# Reshaping a minibinder against a Eubacteriales effector binding protein

The starting design is an 89-residue minibinder that lays its second helix across its target, a transcription activator effector binding protein from Eubacteriales.

Target sequence: MEYEIVNITEKLLVGVGARTNNQSPNVTQIIGGLWQQLFGENLYLTMNQKKDDTTICLYDHYEADWTGDYDVTIGCEVNTIEGNEAYIVKHIQAGRYAKFILKGDMNQVVPMFWNKLWQMKELKRSYKSDFEHYINNDVQNSEIHMYISIE

Starting design: DDDDDDEILTANLTLKINGKTYEIEVTMDIEKYVFTIKNKKGRVLAEVSNGKVFRNDELSDLTDDEFKLFLFAAYLAISDAYRLYFKKR

Folding the sequences together gives this model.
């Protein structure tokens, strides 16, 4: 997989979240449930001062690496915490990231990315924060930017 | 070729878009890449397959952007993408 090294400024994210791990028998239901909560309860539409209409899935507070516990938060970047007190607030850390651009059918490209990433031993991941930025909402022609924190 | 029963995902959810409530069943056939949304009576409201999108006239009062959000929200709610392909551990 090809990537570009980029420097990201801090981002303010509000959303819904949980703590889980990839060995949990419920991990997929937990993550899918967060997406359902975000859209099924109109939380997405009621967030104050969204920077844009795109969504972010953030993984942070890793216990160790991708094999351990982590926080997952799904929501939107906002310009202010004010008016967003009902949501979980996260600060996506500024720093160096490996940026991967995925284009295609969302059902194919997202899963394939994570499976390949877990096999990329040459990438020195810092596990500070990793996020999926969903650029559009076209599920067949998705553009998704994956940001993996690195040393 | 129908040899893997674990490749079909199903979820039920409630979406509120533009003041209207939709109680839907969402199904994803991972092997064939068919994504289907049905109402509670089993009528297909939308389907995404092989680069094509079907939209039932029952959804005609949604704008194009609202319909895209409808698909996006339903897809992400069923997107246990980490469940079948990504729990290779």
């Amino acid at each position: 997989m090809e990537y570009e090294i980029v420097n990201i400024t801090e981002k303010l994210l509000v959303g819904v979240g949980a703590r889980t791990n990839n060995q949990s028998p419920n991990v997929t239901q937990i993550i899918g449930g967060l997406w359902q909560q975000l859209f099924g309860e109109n939380l997405y539409l009621t967030m104050n001062q969204k920077k844009d209409d795109t969504t972010i899935c953030l993984y942070d507070h890793y216990e160790a690496d991708w094999t351990g516990d982590y926080d997952v938060t799904i929501g939107c970047e906002v310009n202010t915490i004010e008016g967003n007190e009902a949501y979980i607030v996260k600060h996506i850390q500024a720093g160096r990231y490996a940026k991967f651009i995925l284009k295609g059918d969302m059902n194919q490209v997202v899963p394939m990315f994570w499976n390949k990433l877990w096999q990329m031993k040459e990438l020195k991941r810092s596990y500070k924060s990793d996020f999926e930025h969903y650029i559009n909402n076209d599920v067949q022609n998705s553009e998704i930017h994956m940001y993996i924190s690195i040393e | 070729d129908d040899d893997d029963d674990d490749e079909i995902l199903t979820a039920n959810l409630t979406l509120k878009i533009n003041g209207k409530t939709y109680e839907i069943e969402v199904t994803m056939d991972i092997e064939k890449y068919v994504f289907t949304i049905k109402n509670k009576k089993g009528r297909v409201l939308a389907e995404v397959s092989n680069g094509k999108v079907f939209r039932n006239d029952e959804l005609s009062d949604l704008t194009d952007d609202e319909f895209k959000l409808f698909l996006f929200a339903a897809y992400l709610a069923i997107s246990d993408a980490y469940r079948l392909y990504f729990k290779k551990r």

Along that helix, the binder's Leu69, Phe72 and Ala73 gather around the target's Phe39, while Leu76 rests on the target's Trp35, Met106 and Tyr134. Farther along, the binder's Tyr82 and Phe86 reach the target's Trp114 and Trp118, respectively. The binder's strands add contacts at the margins.

All structures here are modeled, and every verdict on binding is a prediction drawn from the modeled interface rather than a measurement. Each mutant is made from the current lead, the best design so far, and compared with it.

## The margins and the second helix

The first mutant changes glycine 51 to asparagine, which is computed to be neutral. Either residue in this binder loop only grazes the target's Gln140, so the added amide finds little to do. The starting design remains the lead.

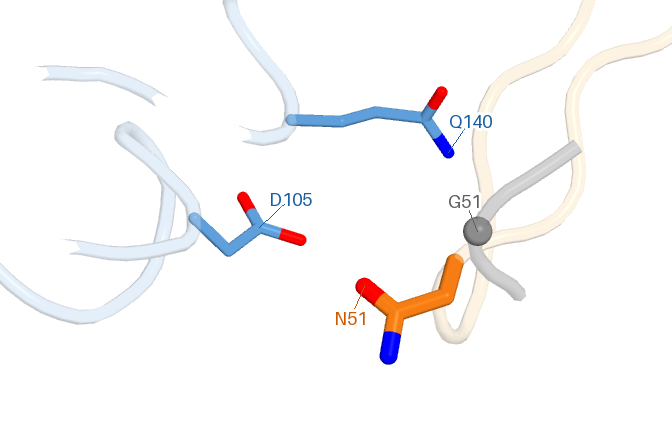
Glycine 51 to asparagine near target Asp105 and Gln140, with the old side chain gray, the new one orange and target residues blue. The close-ups each come from a single predicted structure, whose polar contacts are dashed; the description keeps to bonds found in a majority of the models.

Changing lysine 68 to phenylalanine and tyrosine 85 to phenylalanine makes the design less likely to bind, by the model, and both are dropped. Lys68 lies just within reach of the target's Asn137, and Tyr85 of its Pro111 and Asn115. The mutant has no reliable pose, and such faint original contacts do not explain the loss.

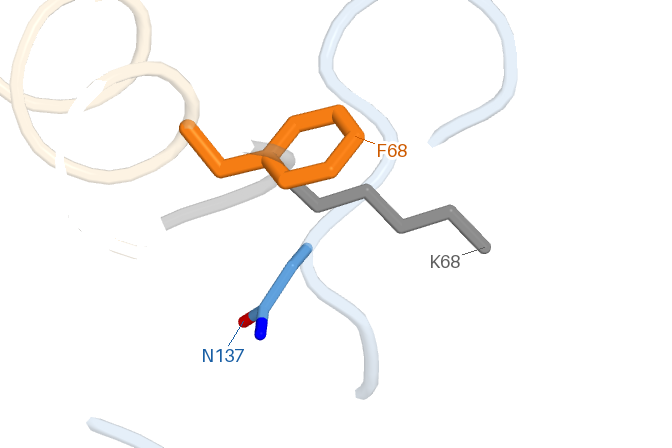
Lysine 68 to phenylalanine, with target Asn137.

Phenylalanine 72 to alanine, paired with alanine 81 to glutamate, is computed to be unfavorable and is discarded. Phe72 nestles among the target's Phe39, Met106, Tyr134, Asn137 and Val139, while Ala81 touches its Pro111. The model cannot place the mutant with confidence. Removing the ring could leave a cavity, and putting a charge beside a nonpolar surface could also be costly.

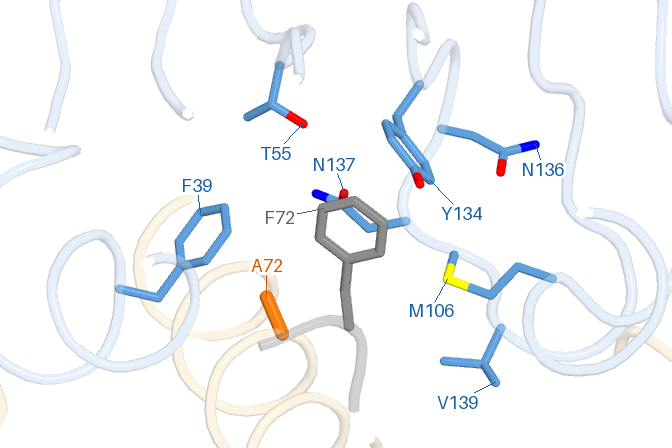
Phenylalanine 72 to alanine, among target Phe39, Met106, Tyr134, Asn137 and Val139.

With tyrosine 33 to asparagine, the design is more likely to bind, by the model. On the binder's third strand, the tyrosine leans against the target's Gln108, whereas the asparagine hydrogen-bonds to its Asp105. A small polar side chain may suit this polar edge better than a bulky ring. This mutant becomes the current lead.

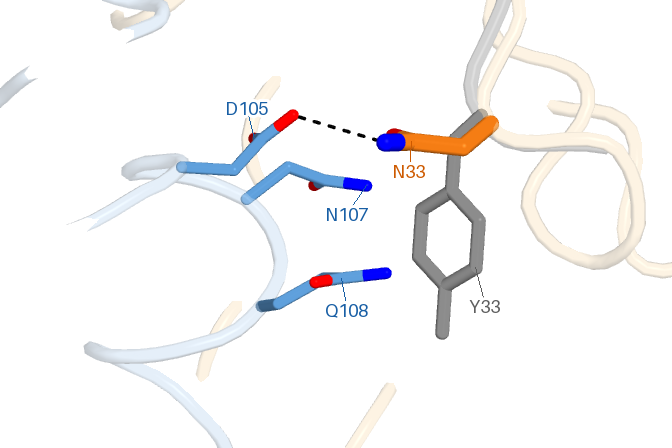
Tyrosine 33 to asparagine, beside target Asp105, Asn107 and Gln108.

The combination of leucine 71 to phenylalanine and arginine 89 to methionine is computed to be unfavorable, so the lead stands. Leu71 only brushes the target's Val139, and Arg89, at the binder's tail, has no lasting partner. The mutant's placement is uncertain, and the contacts offer no explanation.

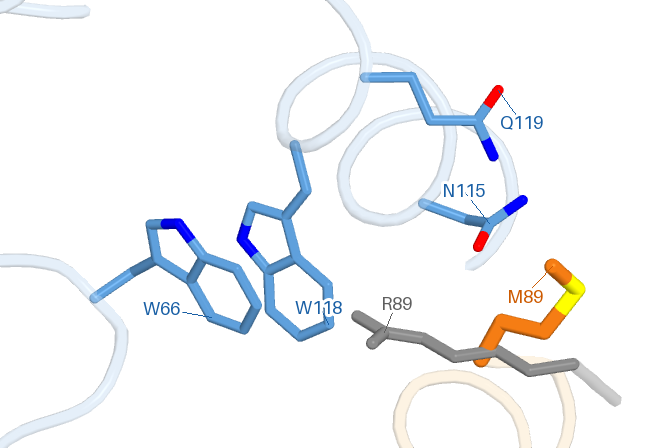
Arginine 89 to methionine, with target Trp66, Asn115, Trp118 and Gln119.

## Around the target's Trp35 and Ile31

Leucine 76 to glutamine is computed to be favorable and is carried forward. Glutamine keeps the leucine's contacts with the target's Trp35, Met106 and Tyr134, and the binder's Phe72 now reaches Trp35 too. Tryptophan and tyrosine carry polar groups on their rings, so an amide is a plausible neighbor. No hydrogen bond from Gln76 appears in this model, however, and the gain may come from a subtler change in fit.

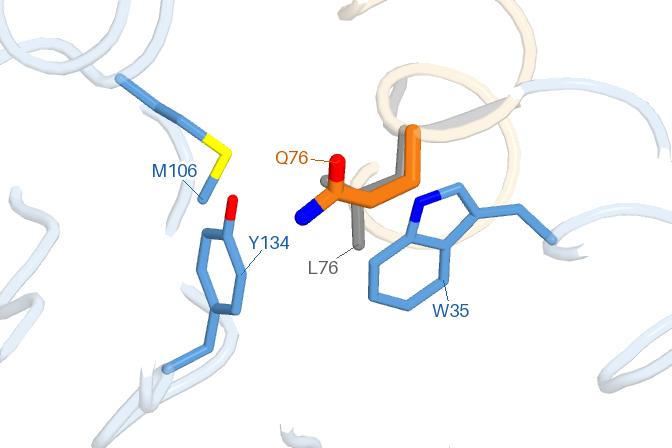
Leucine 76 to glutamine, against target Trp35, Met106 and Tyr134.

Together, alanine 73 to isoleucine and aspartate 80 to threonine make binding more likely, by the model, and both join the lead. Where alanine touches only the target's Phe39, isoleucine also covers Trp35 and Gln36. Threonine keeps the aspartate's contact with the target's Ile31 and adds Val27 and Thr28. Filling space and removing a charge from a nonpolar patch could each help.

The binder also shifts. Its Gln76 now hydrogen-bonds to the target's Trp35 and Tyr134, and its Lys16 backbone trades a bond with the target's Phe39 for one with Gln36. Binder Leu13 leaves target Gln36, and binder Tyr82 leaves target Asn107.

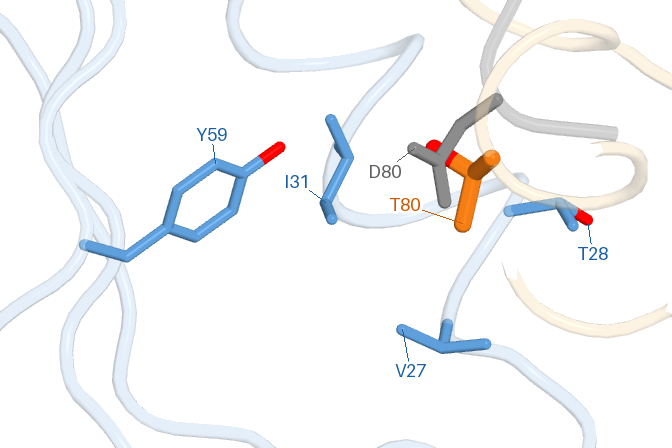
Aspartate 80 to threonine, near target Val27, Thr28, Ile31 and Tyr59.

## The polar edge and the far end of the helix

Asparagine 33 to serine, along with leucine 71 to methionine, leaves predicted binding about the same, and neither is kept. By now Asn33 only skims the target's Asp105, Asn107 and Gln108, and serine makes no steady contact. Methionine grazes the target's Val139 as leucine does. The earlier gain at position 33 may therefore owe more to losing the tyrosine than to a particular hydrogen bond.

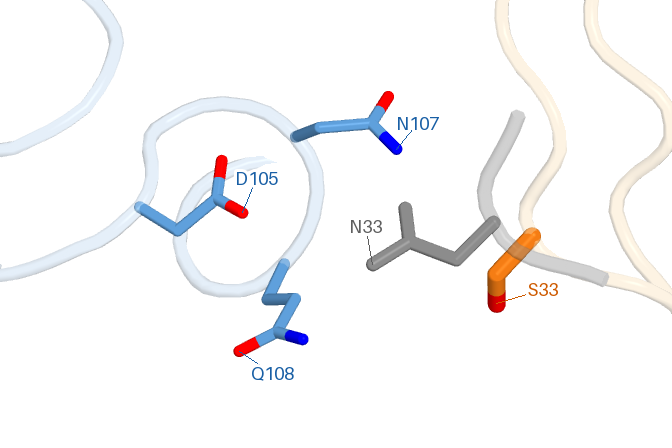
Asparagine 33 to serine, near target Asp105, Asn107 and Gln108.

The model finds lysine 87 to arginine neutral, so lysine stays. Both lie against the target's Trp66, and arginine adds a hydrogen bond to that residue's backbone and a contact with Trp118. Meanwhile, the binder's Ile73 slips off the target's Trp35. Local gains need not improve the interface as a whole.

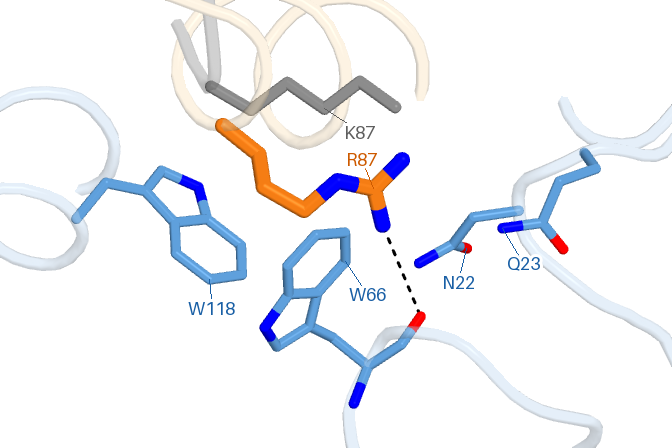
Lysine 87 to arginine, with target Asn22, Gln23, Trp66 and Trp118.

A mutant carrying glutamine 76 to asparagine and arginine 83 to tyrosine is about as likely to bind as the lead, by the model, and is set aside. The shorter amide still touches the target's Trp35 and Tyr134 but hydrogen-bonds only to Tyr134. Arg83 bonds to the target's Asn22, Tyr70 and Trp118 and rests on Tyr59 and Trp114, whereas tyrosine simply leans on Asn22. New contacts from binder Leu71 to target Val139, and from binder Tyr82 to target Val110, may offset these losses.

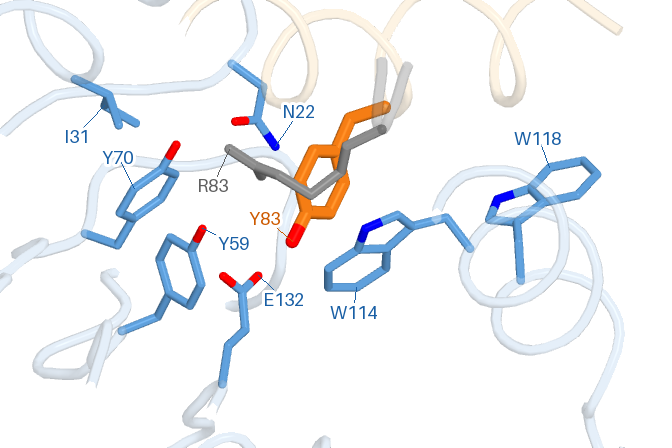
Arginine 83 to tyrosine, among target Asn22, Tyr59, Tyr70, Trp114 and Trp118.

Threonine 80 to tryptophan with lysine 87 to methionine is computed to make little difference, and the lead is unchanged. Tryptophan keeps the threonine's partners and extends to the target's Tyr59. Methionine holds the target's Trp66 and adds Asn22 and Trp118, but the binder's Arg83 loses its bond to the target's Tyr70. This end appears to accept bulk without rewarding it.

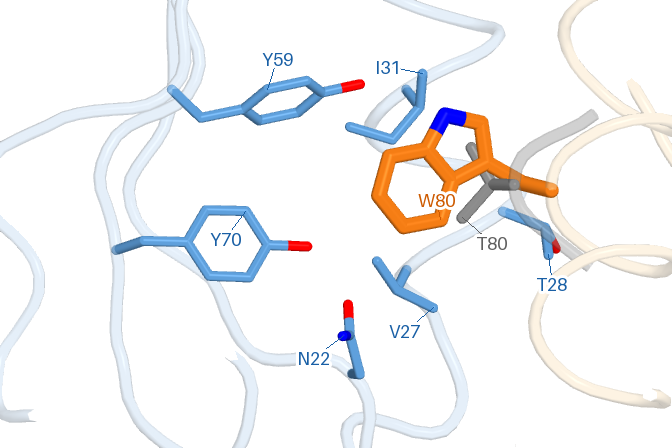
Threonine 80 to tryptophan, beside target Val27, Thr28, Ile31 and Tyr59.

## The Phe39 patch and its surroundings

Swapping leucine 69 to methionine and alanine 77 to valine is neutral in the model, so neither is adopted. Position 69 stays on the target's Phe39 while exchanging Asn137 for Tyr44. Valine settles on the target's Gly32, which alanine hardly reaches.

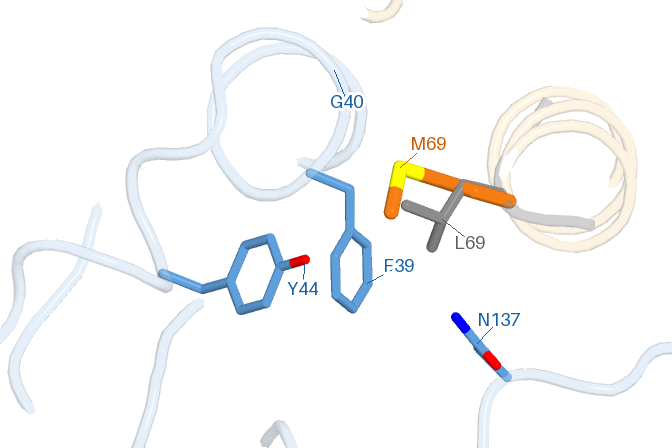
Leucine 69 to methionine, with target Phe39, Tyr44 and Asn137.

Leucine 71 to glycine plus phenylalanine 72 to isoleucine is computed to be strongly unfavorable, and the pair is dropped. No dependable pose emerges. Leu71 is marginal to the interface, but Phe72 sits in a pocket that includes the target's Trp35, Phe39, Met106 and Tyr134. Isoleucine may fill it poorly, and flexible glycine may weaken the binder's helix. The two effects cannot be separated.

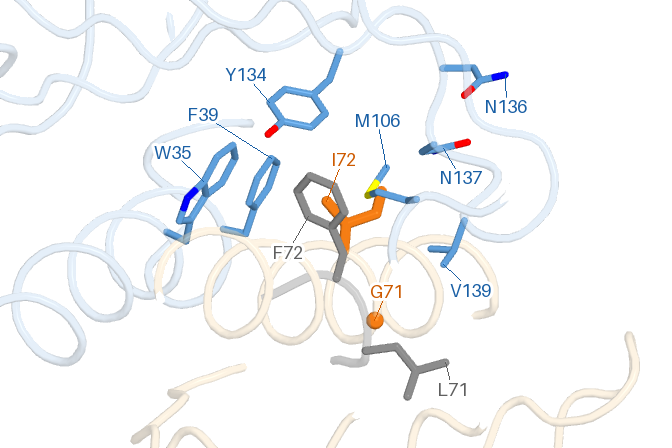
Phenylalanine 72 to isoleucine and leucine 71 to glycine, near target Trp35, Phe39, Met106, Tyr134 and Val139.

Methionine 28 to phenylalanine has no appreciable computed effect and is not retained. From the binder's second strand, either side chain rests on the target's Asn107, and the ring finds no further partner.

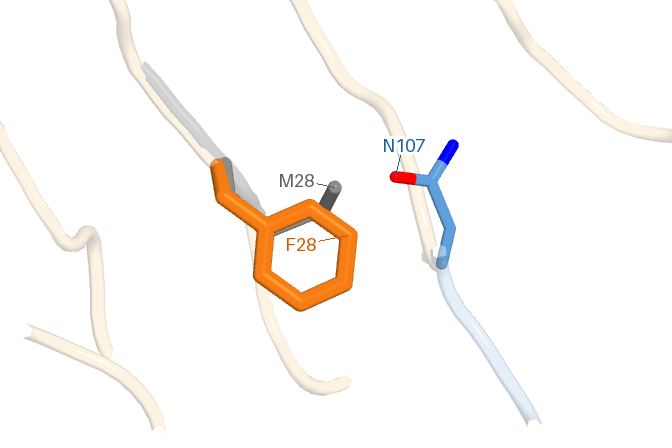
Methionine 28 to phenylalanine, beside target Asn107.

Predicted binding also holds steady with alanine 77 to lysine, so alanine remains. The longer side chain lies along the target's Gly32 and Gln36. The backbone of binder Asn50 and Gly51 gains hydrogen bonds to the target's Asp105, while binder Ile73 loses the target's Trp35. Position 77 seems to tolerate both nonpolar and charged residues.

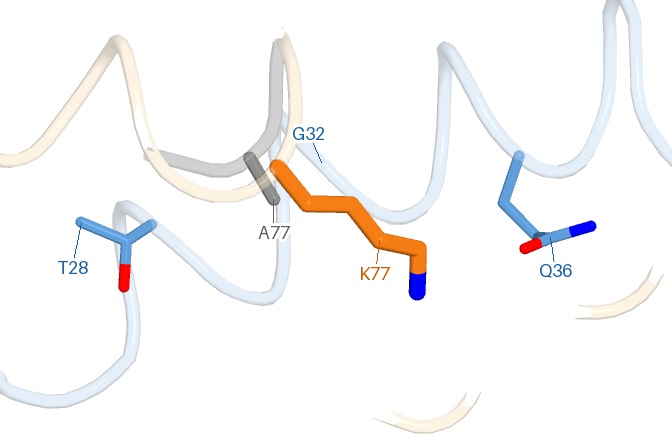
Alanine 77 to lysine, with target Thr28, Gly32 and Gln36.

Isoleucine 73 to phenylalanine makes the design far less likely to bind, by the model, and is discarded. Isoleucine spans the target's Trp35, Gln36 and Phe39, but the ring keeps only Phe39. The backbone bond to the target's Gln36 also passes from binder Lys16 to Thr14. The rigid ring is probably too bulky to sit snugly against the target's helix.

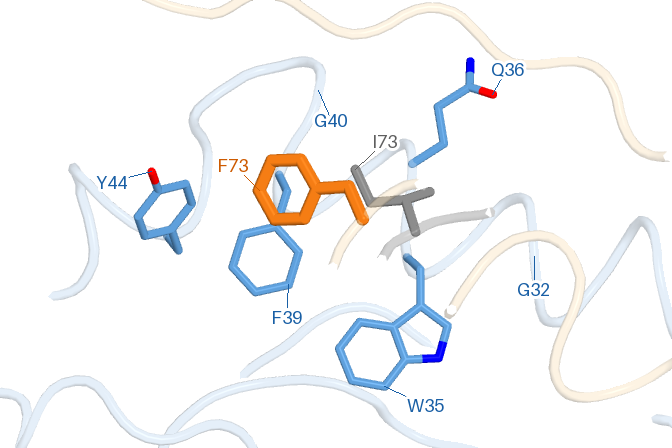
Isoleucine 73 to phenylalanine, against target Trp35, Gln36 and Phe39.

For glutamine 76 to proline, the computed effect is strongly unfavorable, so glutamine stays. Proline touches the target's Trp35 but gives up Tyr134 and the side chain's hydrogen bonds. The binder's Lys16, Ile73 and Arg83 lose contacts as well. Proline lacks the backbone NH that a helix relies on, so distortion of the binding helix is a likely contributor.

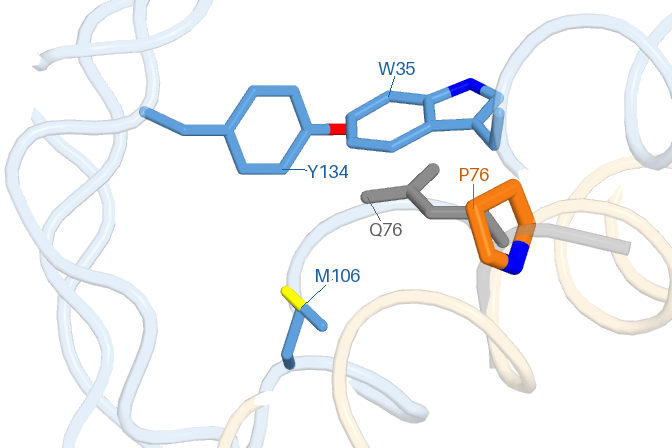
Glutamine 76 to proline, with target Trp35, Met106 and Tyr134.

## Near the target's Thr28 and Met106

Alanine 11 to glycine, on the binder's first strand, is computed to be neutral and is left behind. Either residue only skirts the target's Thr28. The binder's Thr80 loses that same partner, and its Gln76 loses the bond to the target's Trp35, both at little apparent cost.

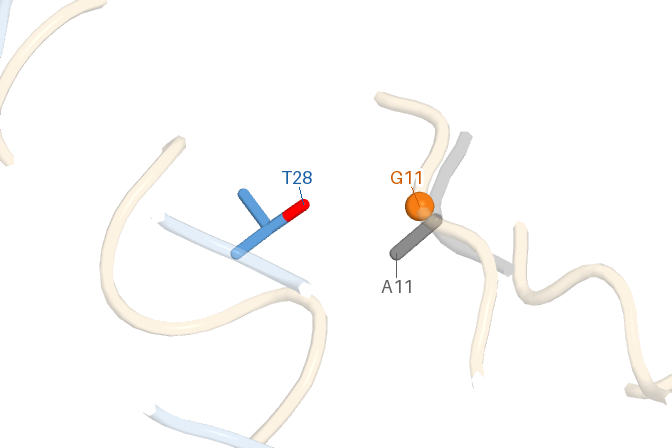
Alanine 11 to glycine, near target Thr28.

Tyrosine 75 to phenylalanine, combined with alanine 81 to leucine, is computed to be favorable, and both are kept. Without the hydroxyl, position 75 gives up a hydrogen bond to the target's Met106 backbone, but it stays on Met106 and Asn107 and adds Val110. Leucine rests on the target's Thr28, which alanine scarcely reaches.

The binder's Tyr82 gains the target's Val110 and Trp114, and its Leu84 gains the target's Gln23. In exchange, binder Thr80 leaves target Val27 and Thr28, and binder Arg83 loses its bond to target Tyr70. Better nonpolar packing plausibly outweighs the losses, though neither mutation can be credited alone.

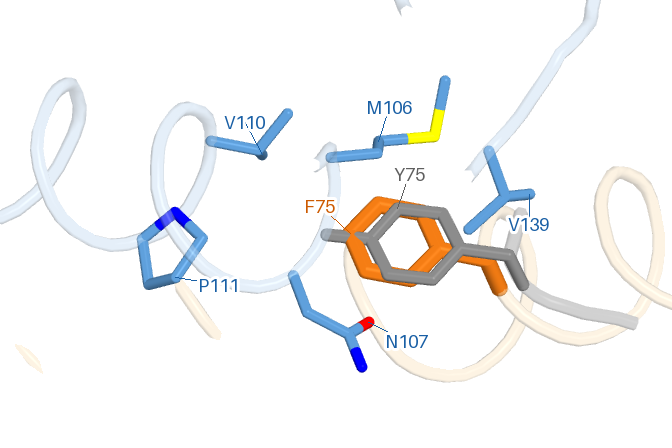
Tyrosine 75 to phenylalanine, among target Met106, Asn107, Val110, Pro111 and Val139.

## What the target asks of a binder

This last lead is the best design overall. It carries Asn33, Ile73, Phe75, Gln76, Thr80 and Leu81, has a confidently modeled interface, and is predicted to be far more likely to bind than the starting design.

Final design: DDDDDDEILTANLTLKINGKTYEIEVTMDIEKNVFTIKNKKGRVLAEVSNGKVFRNDELSDLTDDEFKLFLFIAFQAISTLYRLYFKKR

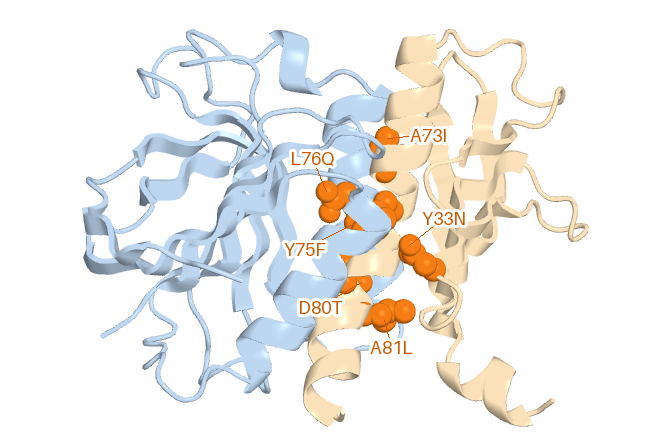
The whole final complex, with the target pale blue, the binder pale orange and side chains that differ from the start as orange spheres.

The predictions favor an intact helix whose Phe72, Ile73 and Gln76 cover the target's Trp35, Phe39 and Tyr134. Position 72 appears to need its aromatic ring, although it is only ever changed alongside another residue. Position 73 suits a medium-sized, branched nonpolar side chain, and position 76 an amide that can both pack and hydrogen-bond.

Around this core, the model favors phenylalanine at 75 with leucine at 81, uncharged threonine at 80 alongside Ile73, and a small polar residue at 33. The binder's Tyr82, Arg83, Phe86 and Lys87 cover the target's Trp114, Trp118 and Trp66, although Arg83 sits close to the like charge of the target's Arg125.

The predictions argue against phenylalanine at 73, proline at 76 and, less certainly, a smaller residue at 72. Extra bulk at binder positions 28, 51, 77 and 87 brings no computed benefit in the mutants tried, so a close fit in the core appears to matter more than added contacts at the edges.